Scientist: The surface this nanobody covers is mostly helical, with exposed hydrophobic side chains among acidic and polar ones. It belongs to an HPt domain-containing protein from the Bacteroidota/Chlorobiota group.

The target is: MKIPDDPFVQELLPEFIDTWMDDLQNNMPKYLESKNSTELYRLAHTLKGSCLQFGLDEIAAKGIELMEYAKNEEWSKANEIANSLLGLFKNAKDFLIEKGLYEIE

The starting binder is: QVQLQESGGGLVQAGGSLRLSCAASGYSIKGASNGWYRQAPGKEREFVAAIGRTGTTNYADSVKGRFTISRDNAKNTVYLQMNSLKPEDTAVYYCAAFALRGGLKWYWGQGTQVTVSS

A model of the two together, with the target as the first chain:
Amino acid sequence: MKIPDDPFVQELLPEFIDTWMDDLQNNMPKYLESKNSTELYRLAHTLKGSCLQFGLDEIAAKGIELMEYAKNEEWSKANEIANSLLGLFKNAKDFLIEKGLYEIE
Amino acid sequence: QVQLQESGGGLVQAGGSLRLSCAASGYSIKGASNGWYRQAPGKEREFVAAIGRTGTTNYADSVKGRFTISRDNAKNTVYLQMNSLKPEDTAVYYCAAFALRGGLKWYWGQGTQVTVSS
Repeated sequence: MKIPDDPFVQELLPEFIDTWMDDLQNNMPKYLESKNSTELYRLAHTLKGSCLQFGLDEIAAKGIELMEYAKNEEWSKANEIANSLLGLFKNAKDFLIEKGLYEIE
Repeated sequence: QVQLQESGGGLVQAGGSLRLSCAASGYSIKGASNGWYRQAPGKEREFVAAIGRTGTTNYADSVKGRFTISRDNAKNTVYLQMNSLKPEDTAVYYCAAFALRGGLKWYWGQGTQVTVSS
């Protein structure tokens, strides 16, 4: 990941990552299980837009892919993306911990 | 839903002071992060100050020691106290928030003009 220069964005990074990891664990599986393409698309769109602003371009790219899979109801491919997202956020968290920029609170 | 409304801008002589207010609605500023940005004509918007959820503050180097960000949780309002104002501080000032819950997106106020005359 690329750490943003903006001090306000840097201040938000730990909570941003934790909030997404929580949503990916508690809400996204429900949308996949129920095949709720509308909510999955909205989640993916928010993932793309927010991750671009927080320097998480790889995750934003996965958001773009997930938007298309949700729109086209390609559930096998959507599940593959979903299974990778939590690991990508864990990698970003580990990077911030190494930089001393992650504080739990 | 989330709305931010700035007030308190105006014309002031160099060396003077202004206090900007940002009234938030649609979310609680308690436990949230808020910031101030500014944009002068022909320039990019720049960071001014931020207050984090635990009360930690950050300032741009150009305003350190002169500006103070604060909040009043009871009024759901964020403030920017601007002292020792310089003509270079002339800009439209924007309040900003990022909604970590309920949207994961930026919210901006309409802006308030601050003009510092020499």

How is each substitution judged?

Colleague: Structures and outcomes alike are computed from models of the interface, not measured. Each trial is compared with the parent sequence, meaning the best design so far. Numbering runs sequentially along each chain and follows no antibody scheme.

Scientist: The first trial combines A50D, F98Y and R101W. The binder's Ala50, in CDR2, rests on target Phe8. In CDR3, Phe98 meets target Leu12 and Phe54, while Arg101 touches target Thr19 and pairs with Asp22. What happens?

Colleague: A large predicted loss, with no reliable placement of the binder. A carboxylate against Phe8 is a plausible cause, but the three effects cannot be separated.

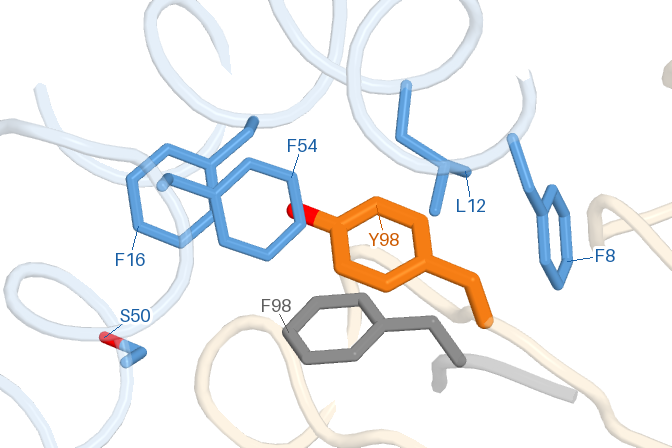
F98Y overlaid on the parent's pose near target Leu12 and Phe54, with the old side chain gray, the new one orange and target residues blue. These views use one predicted model apiece and draw its polar contacts as dashes; only those that persist from model to model count as bonds in the text.

Scientist: Leu104 in CDR3 lies against target Phe16, Trp20, Thr46 and Ser50. What does L104E do?

Colleague: Predicted binding stays about level. Glutamate gives up Phe16 but hydrogen-bonds to Trp20 and Ser50, which may repay the cost of bringing a charge there. Leucine stays.

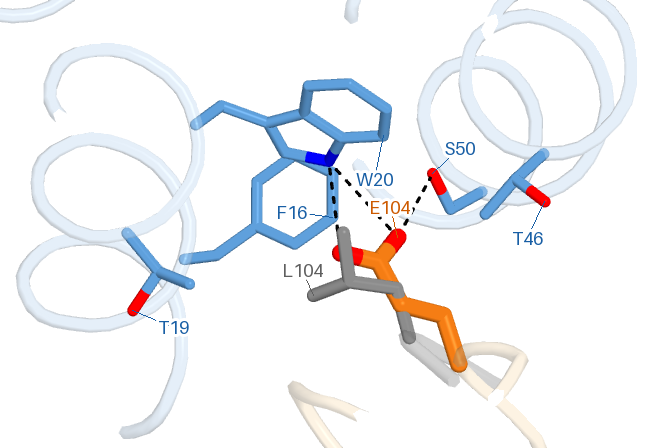
L104E beside target Phe16, Trp20, Thr46 and Ser50.

Scientist: And F98V, removing the binder ring that touches target Leu12 and Phe54?

Colleague: No real change is predicted, so it is not kept. Valine touches target Phe8 and Leu12, while binder Leu104 trades target Phe16, Trp20 and Thr46 for Gln53 and Phe54. The loop seems to compensate by rearranging.

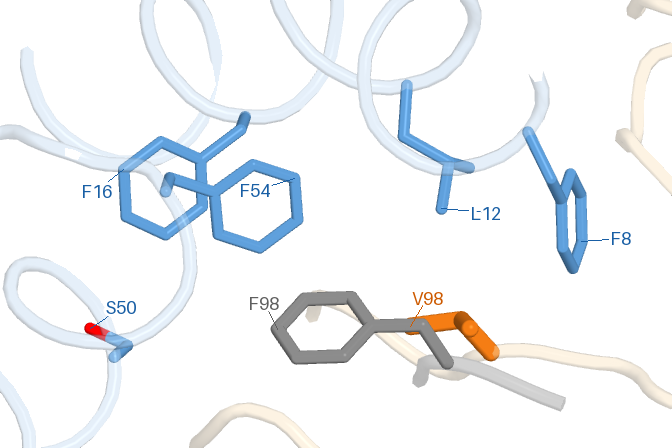
F98V with target Phe8, Leu12 and Phe54.

Scientist: Gly35 in CDR1 only grazes target Phe8. How does G35Y fare?

Colleague: It is predicted to bind far worse, and no dependable complex emerges. Glycine probably leaves room for Phe8 that a tyrosine ring would occupy.

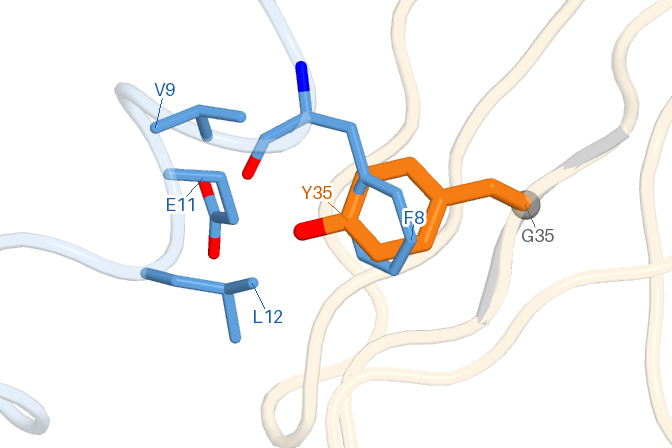
G35Y overlaid on the parent's pose near target Phe8 and Leu12.

Scientist: Trp106 in CDR3 covers target Phe8 and Val9 and hydrogen-bonds to Gln53. What about W106T?

Colleague: The predicted loss is large, and the binder's position becomes uncertain. Threonine is presumably too small and polar to replace the indole's coverage.

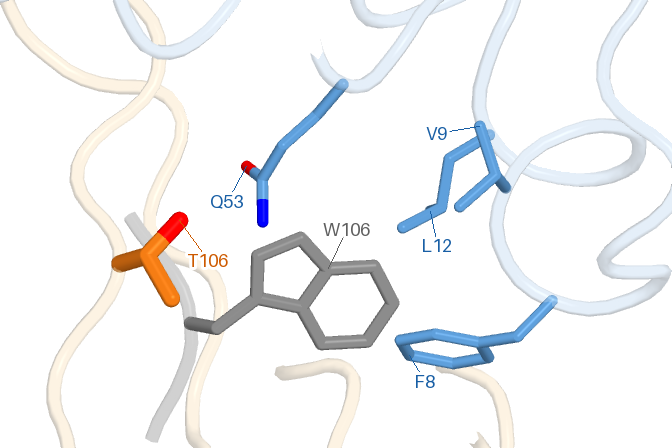
W106T with target Phe8, Val9 and Gln53.

Scientist: R101N replaces the binder arginine that touches target Thr19 and forms a salt bridge with Asp22. Does that matter?

Colleague: Hardly at all for predicted binding. Asparagine makes no lasting contact, while binder Thr54 picks up target Glu105. The salt bridge appears dispensable, perhaps because water competes for it. The parent sequence stands.

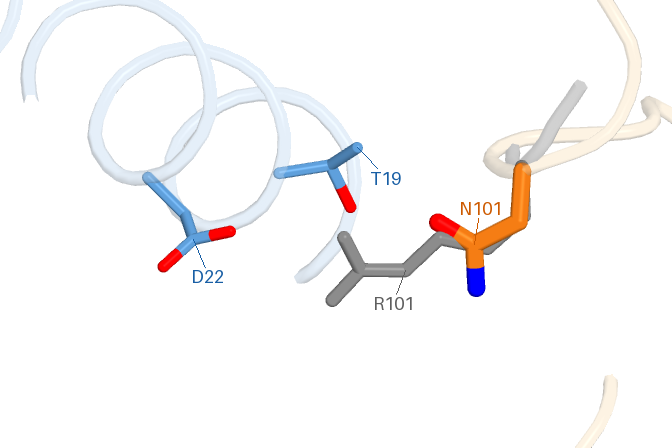
R101N near target Thr19 and Asp22.

Scientist: Ala96, at the start of CDR3, just brushes target Phe8. What comes of A96Y?

Colleague: Far worse predicted binding, without a trustworthy pose. As at binder position 35, there is probably no space for a ring.

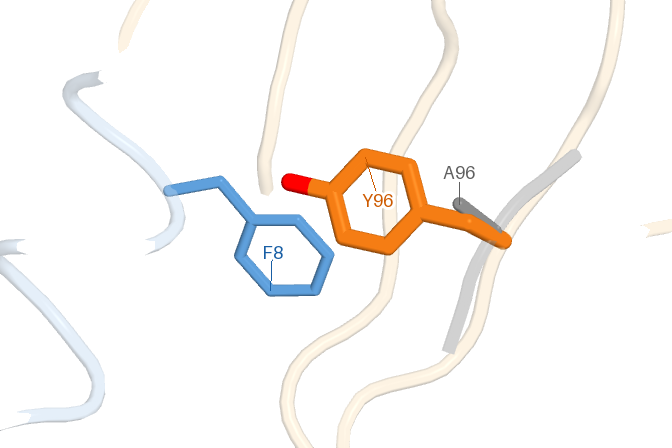
A96Y overlaid on the parent's pose beside target Phe8.

Scientist: W106M puts a flexible hydrophobic chain where the binder's tryptophan meets target Phe8, Val9 and Gln53. How does it do?

Colleague: It brings a large predicted loss and no settled binding mode. Hydrophobicity alone seems insufficient in this parent sequence, so shape or the hydrogen bond may matter.

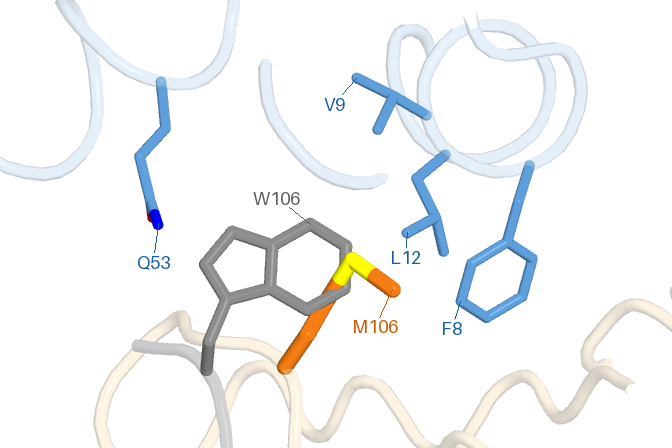
W106M with target Phe8, Val9, Leu12 and Gln53.

Scientist: Gly103 in CDR3 has no consistent contact with the target. What does G103N give?

Colleague: A predicted gain, so it enters the parent sequence. Asparagine only skims target Thr46, and binder Leu104 loses target Phe16, so the contacts do not explain it. Replacing glycine might restrain the loop.

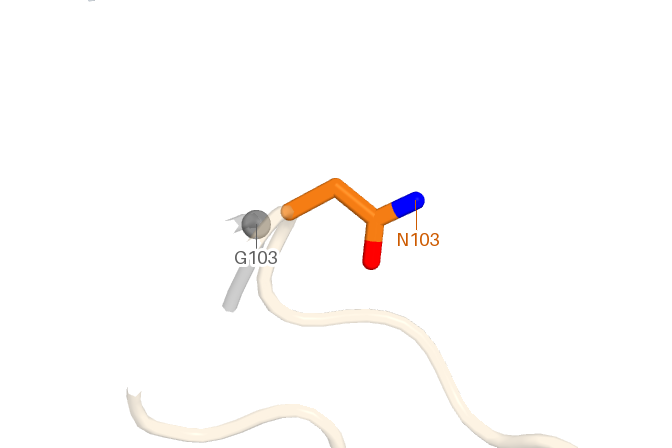
G103N, with no target residue close enough to be drawn.

Scientist: Now N34V, G52Y and L100K come together. Asn34 in CDR1 grazes target Phe8, Gly52 in CDR2 grazes target Glu11, and Leu100 in CDR3 rests on target Glu15 and Phe16. The result?

Colleague: The variant is predicted to bind worse. Val34 still only grazes Phe8, Tyr52 spreads over target Phe8, Glu11 and Leu12, and Lys100 keeps Glu15 but loses Phe16. Nearby contacts shift too, and binder Arg101 loses a salt bridge it makes with Glu15 in this parent sequence. This trial alone cannot assign blame.

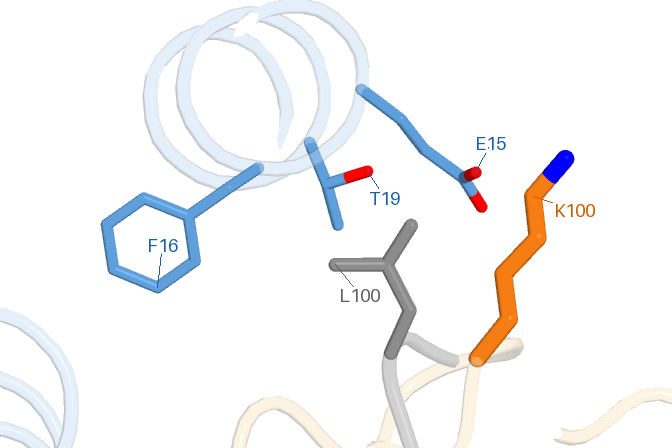
L100K with target Glu15, Phe16 and Thr19.

Scientist: What of S33D, G35F and G52N? The binder's Ser33, in CDR1, sits against target Phe8, and its two glycines lightly touch target Phe8 and Glu11, respectively.

Colleague: Together they cause a large predicted loss, leaving no credible pose. Crowding at position 35 would echo G35Y, though aspartate near an acidic helix could also hurt.

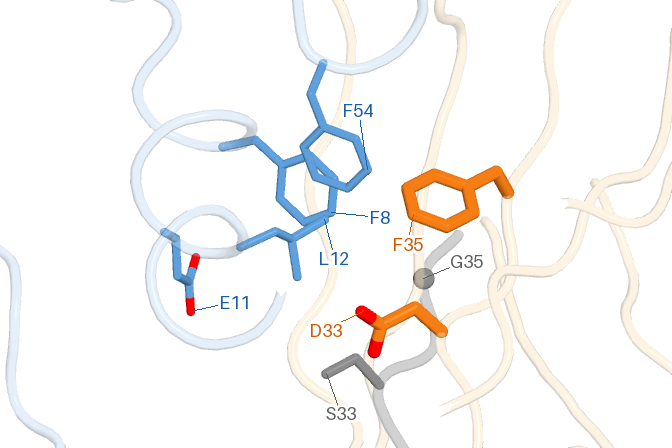
S33D and G35F with target Phe8, Glu11 and Leu12.

Scientist: And L100K alone, replacing the binder leucine against target Glu15 and Phe16?

Colleague: It is predicted to bind far worse, with no well-defined complex. Despite the nearby glutamate, the site seems to prefer a nonpolar side chain. The milder loss alongside N34V and G52Y suggests that those partly cushion the lysine.

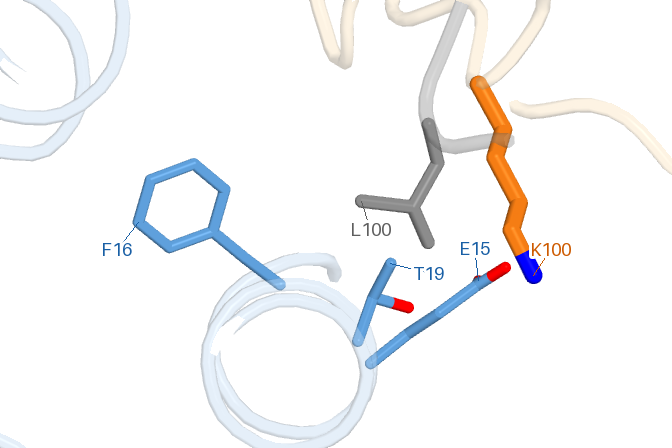
L100K beside target Glu15 and Phe16.

Scientist: R53W, T56D and N58D all fall in CDR2. Arg53 forms a salt bridge with target Glu15, Thr56 has no stable contact, and Asn58 brushes target Glu11. What is predicted?

Colleague: A large predicted loss, and the binder cannot be placed with confidence. Removing a positive charge and adding two negative ones probably repels those glutamates, though no single substitution is isolated.

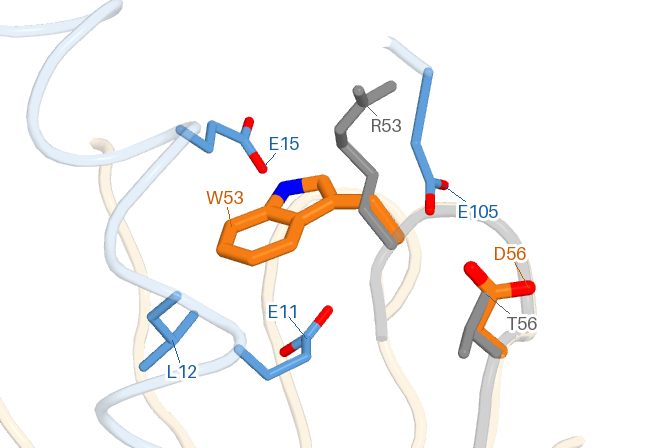
R53W and T56D overlaid on the parent's pose near target Glu11, Glu15 and Glu105.

Scientist: Binder Trp106 now touches target Phe8, Val9 and Leu12, still hydrogen-bonding to Gln53. How does W106F compare?

Colleague: Predicted binding is worse. Phenylalanine contacts target Phe8, Leu12, Gln53 and Phe54, but Val9 and the hydrogen bond are lost, as is binder Arg101's bridge to target Glu15. The smaller ring apparently does only part of the indole's job.

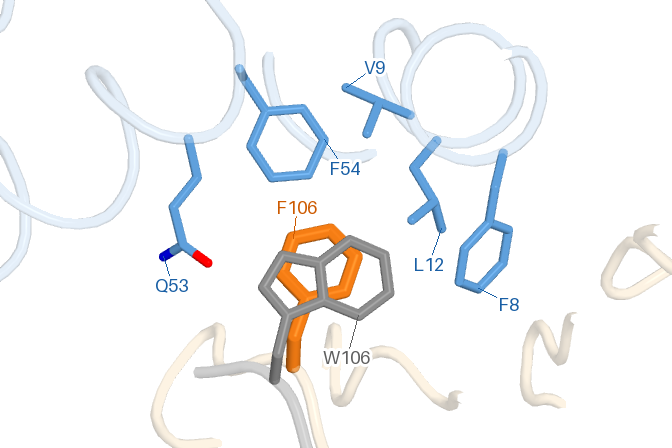
W106F with target Phe8, Leu12, Gln53 and Phe54.

Scientist: Take S33N, R53H and T54N. Binder Ser33 touches target Phe8, binder Arg53 pairs with target Glu15, and Thr54 in CDR2 skims target Glu105. How do they fare?

Colleague: They are predicted to bind far worse. Asn33 adds target Leu12 and a hydrogen bond to Glu15, and binder Asn58 bonds to target Glu11, which Asn54 grazes. But His53 scarcely reaches Glu15, and binder Arg101 also loses its bridge there. The new hydrogen bonds may not make up for the lost charge pairing.

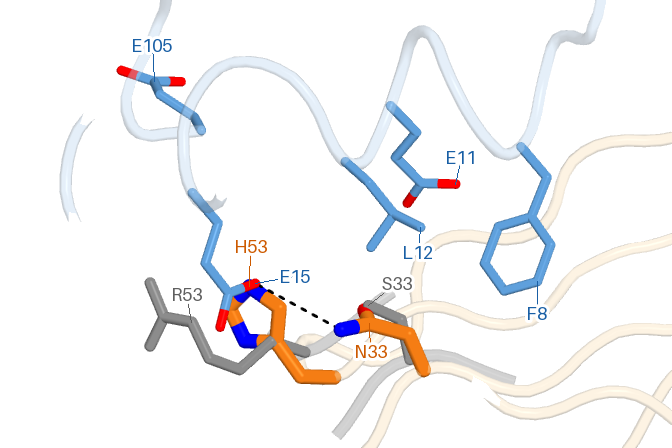
S33N and R53H with target Phe8, Leu12 and Glu15.

Scientist: What does G52Y do by itself, where the binder's glycine just reaches target Glu11?

Colleague: It gives a predicted loss. Tyrosine lies across target Phe8, Glu11 and Leu12, but binder Arg53 loses its packing against target Glu15, and binder Leu104 leaves target Ser50. Fitting the ring may disturb the rest of the interface.

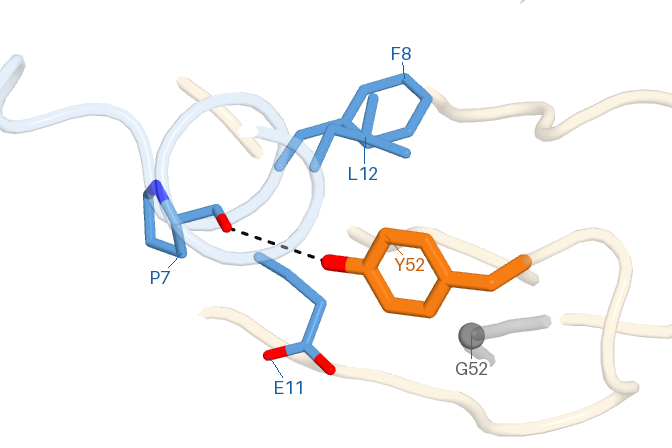
G52Y with target Pro7, Phe8, Glu11 and Leu12.

Scientist: And G52Y with K105M and W106I? Binder Gly52 grazes target Glu11, Lys105 in CDR3 has no regular partner, and binder Trp106 meets target Phe8, Val9, Leu12 and Gln53.

Colleague: That is a large predicted gain, and all three join the parent sequence. Tyr52 again covers target Phe8, Glu11 and Leu12, adding a hydrogen bond to the backbone of Pro7. Met105 settles on target Gly49 and Ser50. Ile106 touches target Phe8, Gln53 and Phe54, and its backbone hydrogen-bonds to Gln53. Binder Leu104 also gains target Phe16 and Thr19.

Since tyrosine alone is unfavorable, the CDR3 pair may reseat the loop in a way that accommodates it, with methionine covering the helix surface that glycine leaves open. Neither K105M nor W106I is tried alone, so the credit belongs to the combination.

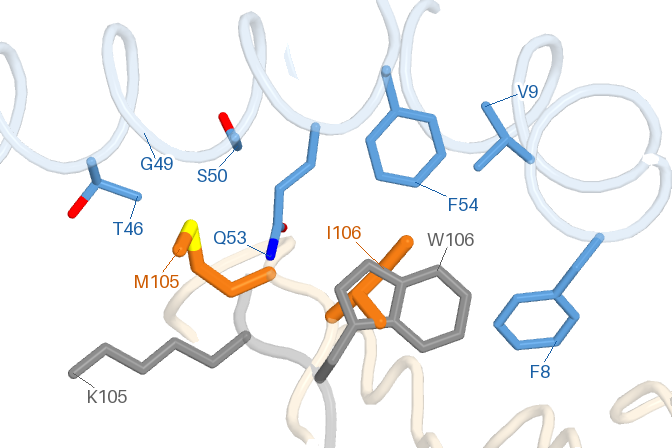
W106I and K105M with target Gly49, Ser50, Gln53 and Phe54.

Scientist: Binder Asn34 makes only glancing contact with target Phe8. What about N34V on its own?

Colleague: It is predicted to bind better and is carried forward. Valine's contact is just as faint, binder Tyr52 loses its bond to target Pro7, and binder Phe98 and Ile106 lose Phe8, so the contacts offer no explanation. Valine's preference for beta strands might help support the binding face.

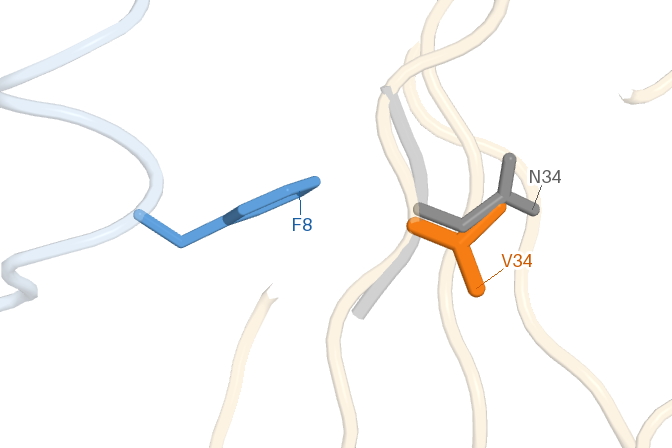
N34V near target Phe8.

Scientist: F98Y, L104G and I106L are all in CDR3. Phe98 touches target Leu12, Glu15, Phe16 and Phe54; Leu104 touches target Phe16, Thr19 and Trp20; Ile106 touches target Gln53 and Phe54. What follows?

Colleague: A predicted loss, so none is kept. Tyr98 retains its partners, and Leu106 keeps the backbone hydrogen bond and packing while adding target Phe8. Gly104 makes only faint contacts, so losing that leucine is the likeliest cause, though it is not isolated.

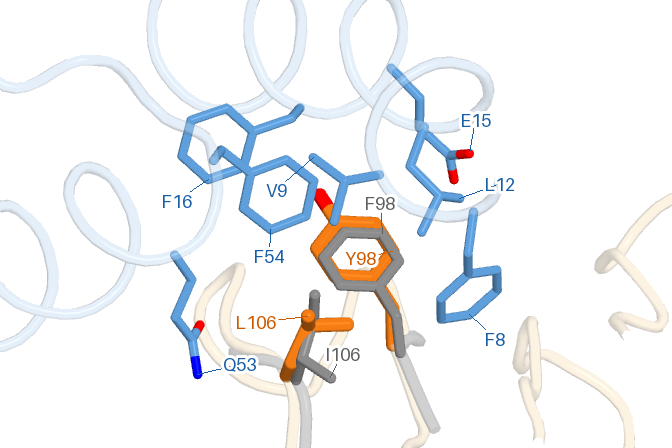
F98Y and I106L with target Phe8, Leu12, Phe16, Gln53 and Phe54.

Scientist: Which design comes out best overall?

Colleague: The one carrying N34V, G52Y, G103N, K105M and W106I. It is predicted to bind far better than the starting nanobody, with a confidently modelled interface.

Its sequence is: QVQLQESGGGLVQAGGSLRLSCAASGYSIKGASVGWYRQAPGKEREFVAAIYRTGTTNYADSVKGRFTISRDNAKNTVYLQMNSLKPEDTAVYYCAAFALRGNLMIYWGQGTQVTVSS

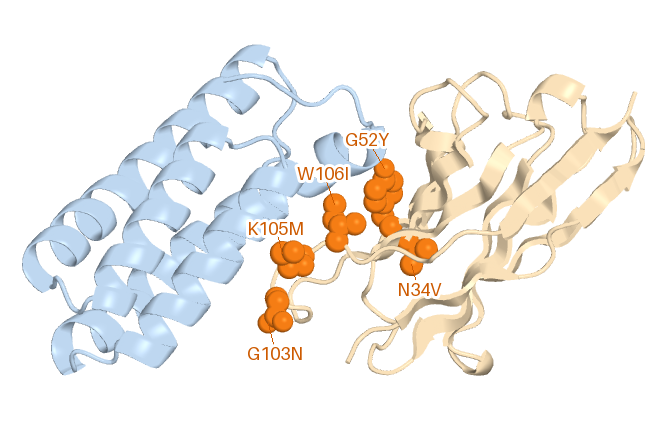
The whole final complex, with the target pale blue, the binder pale orange and the side chains that differ from the start as orange spheres.

Scientist: So what does this target want from a binder?

Colleague: The predictions favor a snug enclosure for target Phe8, built from the binder's aromatic Tyr37, Phe47 and Tyr52 and its small Ser33 and Ala50, with Tyr37 also hydrogen-bonding to target Asp6. They favor a positive charge at binder position 53, where arginine pairs with target Glu15.

In CDR3 they favor mostly hydrophobic side chains: Phe98 over target Leu12, Phe16 and Phe54, Leu100 beside target Glu15 and Thr19, and Leu104 against target Phe16 and Trp20. Valine at 98, asparagine at 101 and glutamate at 104 are each tolerated in the starting design. Binder Met105 and Ile106 cover target Gly49, Ser50, Gln53 and Phe54, and are favored as a set with Tyr52. Binder Val34 and Asn103 help with little direct contact.

On the binder, the predictions argue against rings at 35 or 96, lysine at 100, and threonine, methionine or phenylalanine as lone replacements for Trp106. Less directly, since the evidence comes from combinations, they also disfavor losing Arg53, stripping the side chain from 104, and adding aspartates facing the target's Phe8 and neighboring glutamates.